# Nanobody designs against Psb28

The target was the photosystem II reaction center Psb28 protein from Cyanobacteriota.

Target sequence: MTARIQLAIGIDEEASDVKITRSKDGDTSVAVFFFESPNCMTGPNAATNEILGMYMIDEEGEIITRNVNAKFINGKSAGIEAIHKINGQYEWERFLRFMNRYAEANGMSLNKA

Starting nanobody, numbered sequentially along the chain: DVQLVESGGGVVQPGGSLRLSCVASGYTSSFYGLGWYRQAPGKEREKVAHIPNEDFVFYADSAKGRFTISRDESKNTVYLQMNSLRPEDTAAYYCRARRGYDADAYWGQGTLVTVSS

Structure prediction before any mutation:
């Protein structure tokens, strides 16, 4: 199964930016995804698509955040921001497995710096 | 006001190396969305490398194992070390950064890399 991200059910998205912030002790992390021109907000069905959250989907199942917000830059609609909090090592390792699979599905590789 | 200036491009033979630099001015806080992109003639601009935080980097599959992105915060500079260059790496290389999520992404003007046999 190919790893994918959806904001509206059934509509695949490609994140424009991802920022990951970890606490010093590693107990918590926050991943912020930004979608500049989300597919779910374009095309003929944009008005009927309901954005319920961000779904990170792979062969292990789904990772879901409901913290999704419209973003504005200089008064213009600029896309969707999704914020995913990650608590503890188990959630962190699961998130990294997803991110590796997602990167591969999009022709990218995630490496330790 | 943020300005990004790339340098280090040039003409090299296949197998050669180049180190690109991107110096940022006008904004001294942490950058978001830091990375390098490239655009070959007649192609869409593509991601080459992206730094989501200090512990991890993303590389395009075409760059993995050959290119290394790094950052020197004391100099507000992002680097791309390119080794084992191939003719298909010929492109204009662009630096990209964001100041925050409520601001536009900033792009440099580009630096040209030509790999010729």

All structures and binding outcomes here came from prediction, not measurement.

## 1. D102->W

Carrying D102->W, the binder was predicted to bind far worse than the starting sequence. D102, in CDR3, had only grazed the target's I73, and with tryptophan there the binder could not be placed reliably. The large ring may not have fitted, but so faint an original contact explained little.

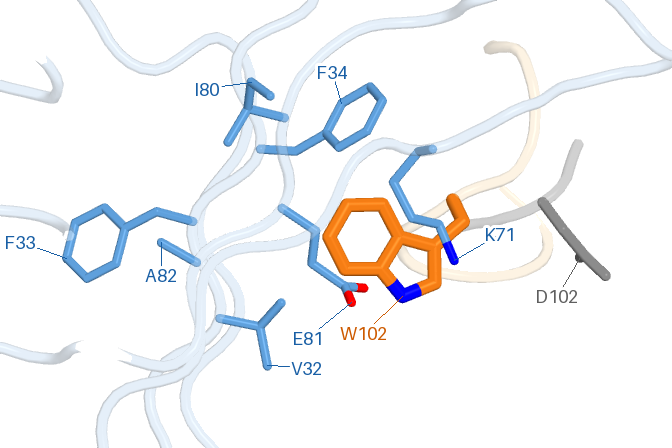
D102->W laid onto the parent's pose, with the old side chain gray, the new one orange and target residues, including F34, K71 and E81, blue. In every panel, a dashed line is a polar contact in that particular model; the description keeps to bonds found in a majority of the models.

## 2. N53->Y and R98->N

Once N53->Y and R98->N were in the sequence, predicted affinity was much lower. In CDR2, N53 had hydrogen-bonded to the backbone of target I20. In CDR3, R98 had formed salt bridges with target D17 and E36 and rested against F34. No dependable complex emerged. Losing a positive charge beside two acids was a plausible cause, though the tyrosine could also have contributed.

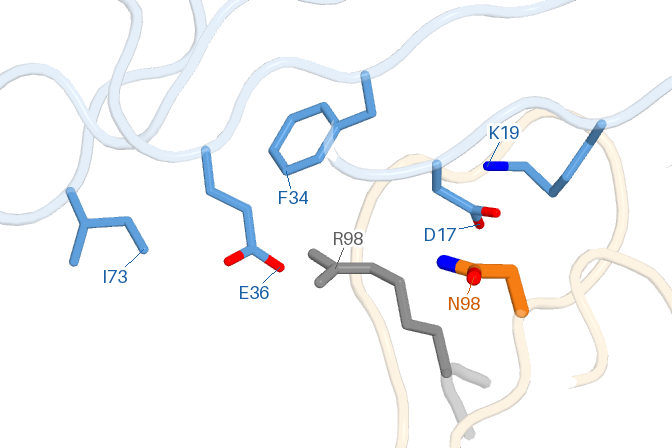
R98->N near target D17, F34 and E36.

## 3. V57->Q

The V57->Q variant's modelled grip on the target was about as tight as before. This CDR2 position kept its backbone hydrogen bond to target N111 and traded packing against that residue for another hydrogen bond. Binder Y32 also gained contact with target D17 and F34. Backbone pairing probably mattered more here than the side chain. The mutation was not kept.

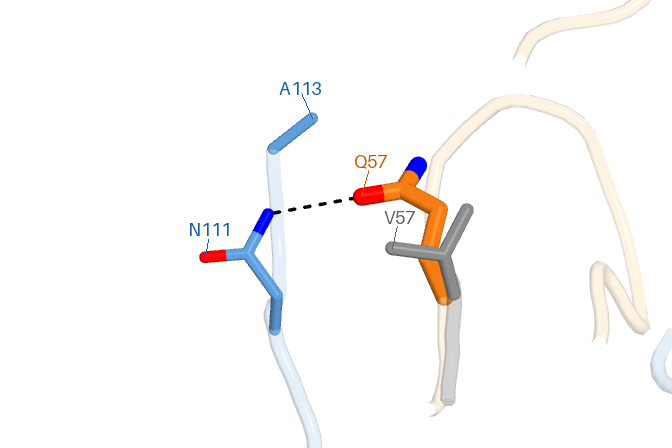
V57->Q beside target N111 and A113.

## 4. G33->D and E54->Y

Within the binder, G33->D and E54->Y together sharply decreased computed affinity. G33 in CDR1 had lain just within reach of target D17, and E54 in CDR2 had brushed target A113. The variant had no trustworthy binding mode. A new acid near target D17 may have been repelled, but neither mutation was tested alone.

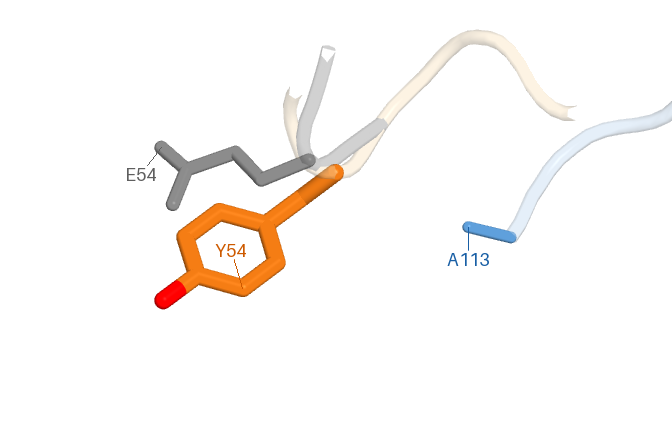
E54->Y laid onto the parent's pose, near target A113.

## 5. Y101->W

With Y101->W, the binder was expected to bind much like the parent sequence, which stayed in place. The CDR3 tyrosine had lain against target F34 and K71, whereas tryptophan lay against K71 and E81. One aromatic contact apparently substituted for another.

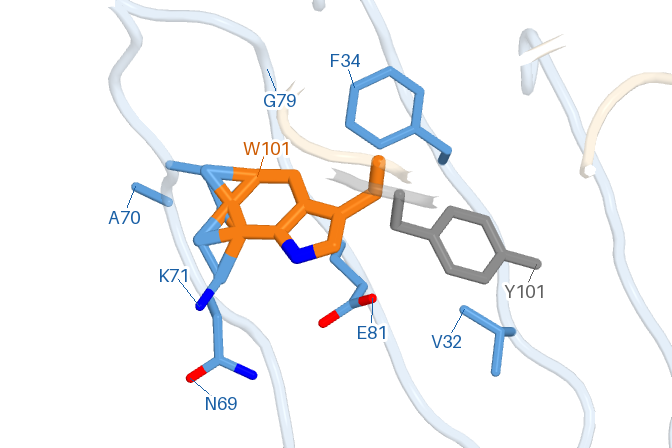
Y101->W with target F34, K71 and E81.

## 6. F56->L

Once F56->L was introduced, predicted affinity was higher. In CDR2, F56 had sat against target W92, L96, L110 and K112, and leucine kept the three hydrophobic partners. Elsewhere, binder Y32 gained contact with target D17, V32 and F34, while binder Y101 left F34. A smaller, more flexible nonpolar side chain may have let the binder settle better against this patch. This design became the parent sequence.

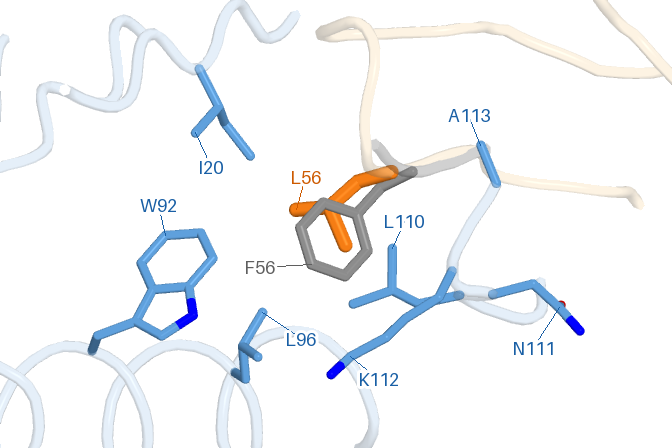
F56->L among target W92, L96, L110 and K112.

## 7. F58->E

The F58->E variant's predicted grip was far looser than before. The CDR2 phenylalanine had nestled against target M99, A103 and L110, and with glutamate no convincing complex was found. Those nonpolar residues probably offered nothing to repay the cost of stripping water from a carboxylate.

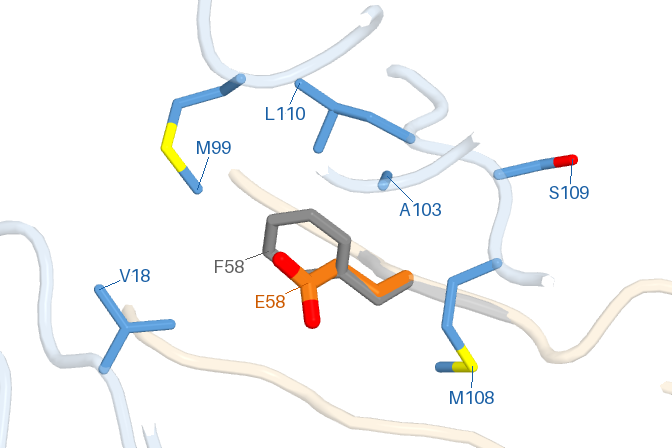
F58->E laid onto the parent's pose, near target M99, A103 and L110.

## 8. V57->T and F58->L

Within CDR2, V57->T and F58->L increased the binder's computed affinity. T57 kept the backbone hydrogen bond to target N111 but lost valine's packing there. L58 stayed on target L110 and exchanged M99 and A103 for M108. Binder K47 also gained a salt bridge to target E14, and binder L56 reached target K112. Leucine may have suited the target's strand while preserving hydrophobic contact, although its effect could not be separated from threonine's. Both mutations were carried forward.

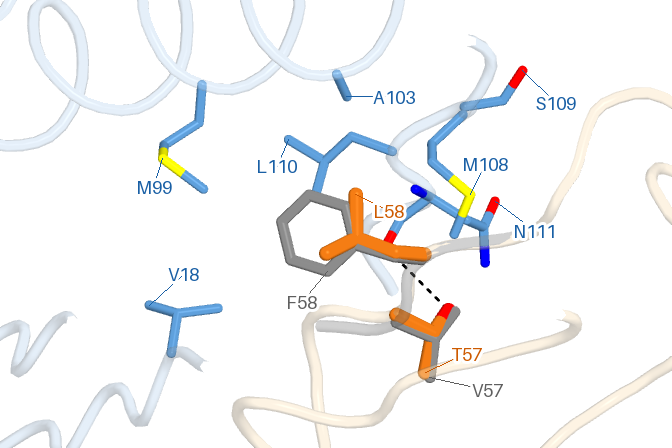
V57->T and F58->L with target M99, A103, M108, L110 and N111.

## 9. P52->N

Carrying P52->N, the binder was predicted to bind far worse than the parent sequence. P52 in CDR2 had pressed against target V18 and I20 and shared a backbone hydrogen bond with I20. The variant's position on the target was unresolved. A polar amide was probably a poor partner for these two aliphatic residues.

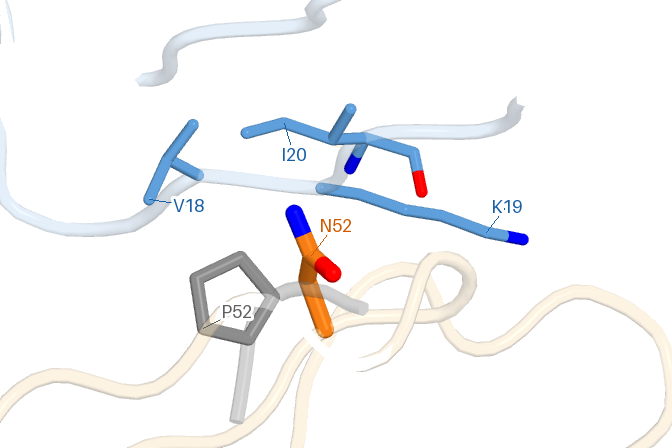
P52->N laid onto the parent's pose, beside target V18, K19 and I20.

## 10. P52->S and L56->Q

Once P52->S and L56->Q were in the sequence, expected affinity was much lower. The original CDR2 residues had covered two largely nonpolar target surfaces, P52 on V18 and I20, and L56 on W92, L96, L110 and K112. No reliable arrangement was found with the replacements. Making both positions polar likely weakened that packing, with each mutation's share unknown.

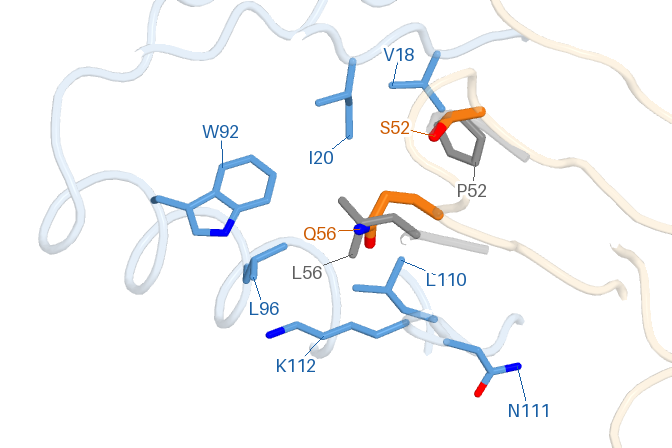
P52->S and L56->Q with target V18, I20, W92, L96 and L110.

## 11. S30->R and L56->F

With S30->R and L56->F, the variant's modelled grip was much looser. S30 in CDR1 had scarcely met target K19, and arginine put a like charge close to it. F56 touched the same target residues as leucine, but binder Y32 lost target D17, V32 and F34. The return to phenylalanine undid the favorable mutation of design 6, and charge repulsion may have added to the cost.

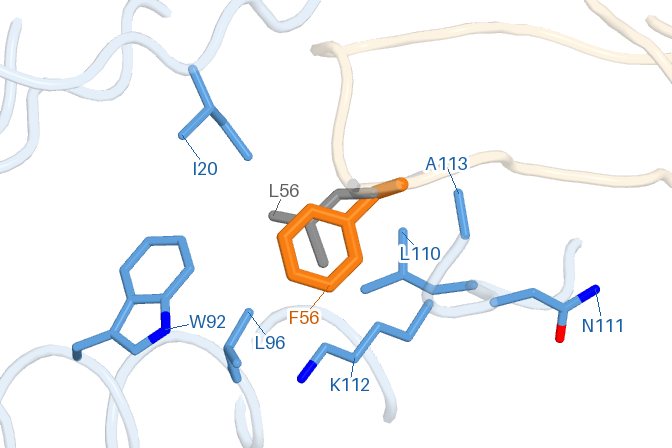
L56->F among target W92, L96, L110 and K112.

## 12. P52->L and G100->D

Within the binder, P52->L and G100->D raised predicted affinity. L52 preserved proline's packing against target V18 and I20, along with the backbone hydrogen bond. In CDR3, G100 had only skimmed target K71 and E81, whereas D100 formed a salt bridge with target K19. Binder D61 gained contact with target M108, while binder Y32 lost target V32 and a hydrogen bond to E81. The larger hydrophobic side chain, the new charge pair or both could have been responsible. This design became the parent sequence.

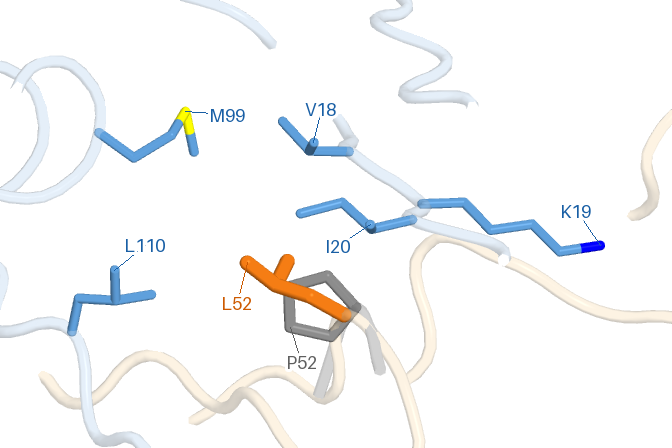
P52->L with target V18, I20, M99 and L110.

## 13. D55->Y and L56->I

Carrying D55->Y and L56->I in CDR2, the binder was computed to bind worse than the parent sequence. Y55 retained the backbone hydrogen bond to target A113. I56 held target W92 and L110 but lost L96 and K112, and binder L58 and D61 both came away from target M108. Isoleucine branches closer to the backbone than leucine and may have fitted less well, though tyrosine's role was not isolated.

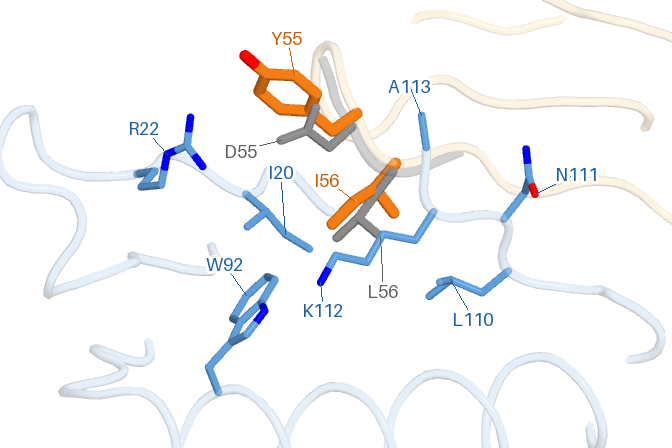
D55->Y and L56->I near target W92, L110, K112 and A113.

## 14. Y32->K and D55->E

Once Y32->K and D55->E were present, predicted affinity was essentially unchanged. Y32 in CDR1 had leaned on target D17 and K19, while K32 found no lasting partner. E55 kept the backbone bond to target A113. Among other shifts, target K19 lost its salt bridge to binder D100, gained a hydrogen bond from the backbone of binder F31 and lay near the like charge of binder R71. The contacts did not explain why these losses cost so little. Neither mutation was kept.

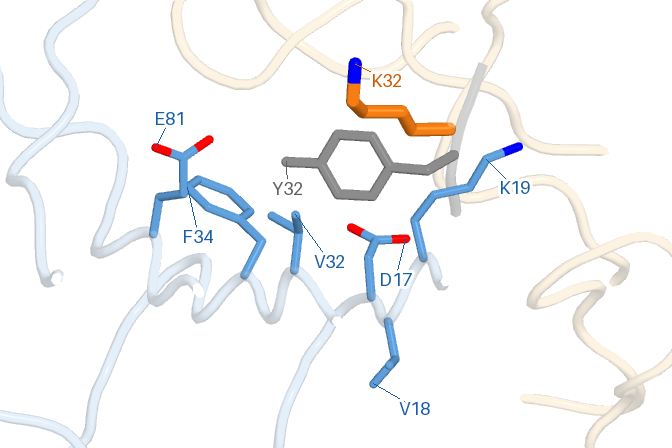
Y32->K near target D17, K19, V32 and F34.

## 15. Y32->N and Y59->H

The modelled grip of the Y32->N and Y59->H variant was about the same as before. N32 still touched target K19 but not D17. In CDR2, H59 kept the backbone hydrogen bond to target S109 and lost tyrosine's contact with N111. Binder S30 gained a hydrogen bond to target K19, while binder R98 lost its salt bridge to target E36. Neither tyrosine ring appeared essential, and the parent sequence was retained.

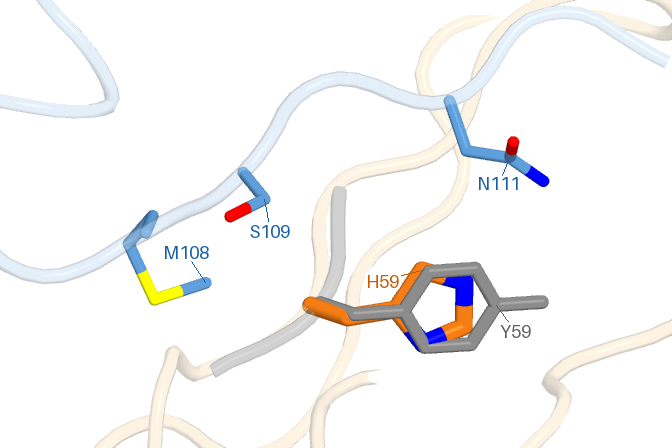
Y59->H beside target M108, S109 and N111.

## 16. F31->L and L58->F

Within the binder, F31->L and L58->F decreased expected affinity. F31 in CDR1 had made marginal contact with target K19, and L31 made none consistently. F58 kept target L110 and returned to M99 and A103 in place of M108, while binder D104 lost target I73. Together with design 8, this suggested a preference for leucine at 58, although both comparisons included a second mutation.

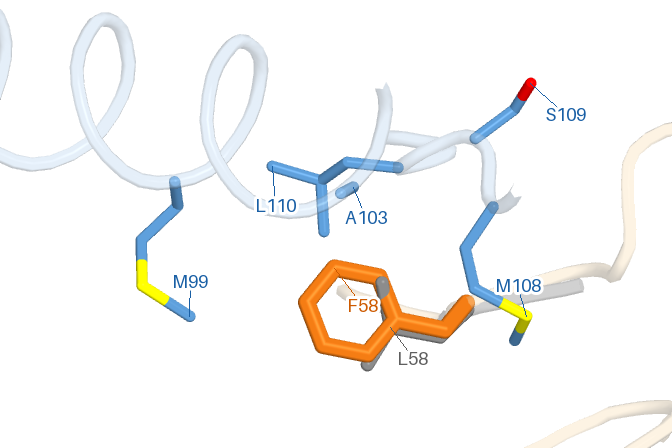
L58->F with target M99, A103, M108 and L110.

## 17. Y101->G

Carrying Y101->G, the binder was predicted to bind like the parent sequence. By this stage the CDR3 tyrosine had no persistent contact with the target, and glycine had none either, which probably explained why removing the ring mattered little. The mutation was not adopted.

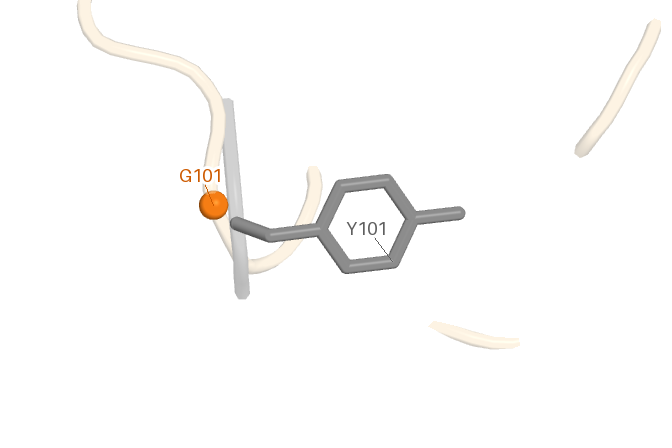
Y101->G, with no target residue close enough to be drawn.

## The resulting sequence and the target's preferences

Design 12 was the best overall and was predicted to bind far better than the start, in a confidently modelled complex. It carried P52->L, F56->L, V57->T, F58->L and G100->D.

Final sequence: DVQLVESGGGVVQPGGSLRLSCVASGYTSSFYGLGWYRQAPGKEREKVAHILNEDLTLYADSAKGRFTISRDESKNTVYLQMNSLRPEDTAAYYCRARRDYDADAYWGQGTLVTVSS

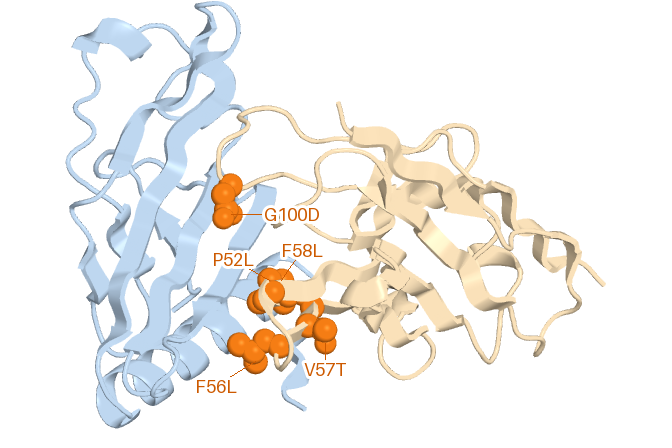
The whole final complex, with the target pale blue, the binder pale orange and side chains that differ from the start as orange spheres.

The predictions favored a hydrophobic CDR2, with leucine at 52 against target V18 and I20, at 56 against target W92, L96 and L110, and at 58 against target M108 and L110. Only at 56 was leucine's advantage shown alone. Binder positions 55, 57 and 59 paired through their backbones with target A113, N111 and S109 and tolerated some side-chain variation, as did the more peripheral binder positions 32 and 101.

In CDR3, the favored design matched the target's charges, with binder R96 and R98 facing target D17 and E36, and binder D100 facing target K19. The predictions argued against polar or charged residues at binder positions 52 and 58, phenylalanine at 56 and tryptophan at 102. On the weaker evidence of paired mutations, they also disfavored glutamine or isoleucine at 56, phenylalanine at 58, removing R98, and adding an acid at 33 near target D17 or a base at 30 near target K19.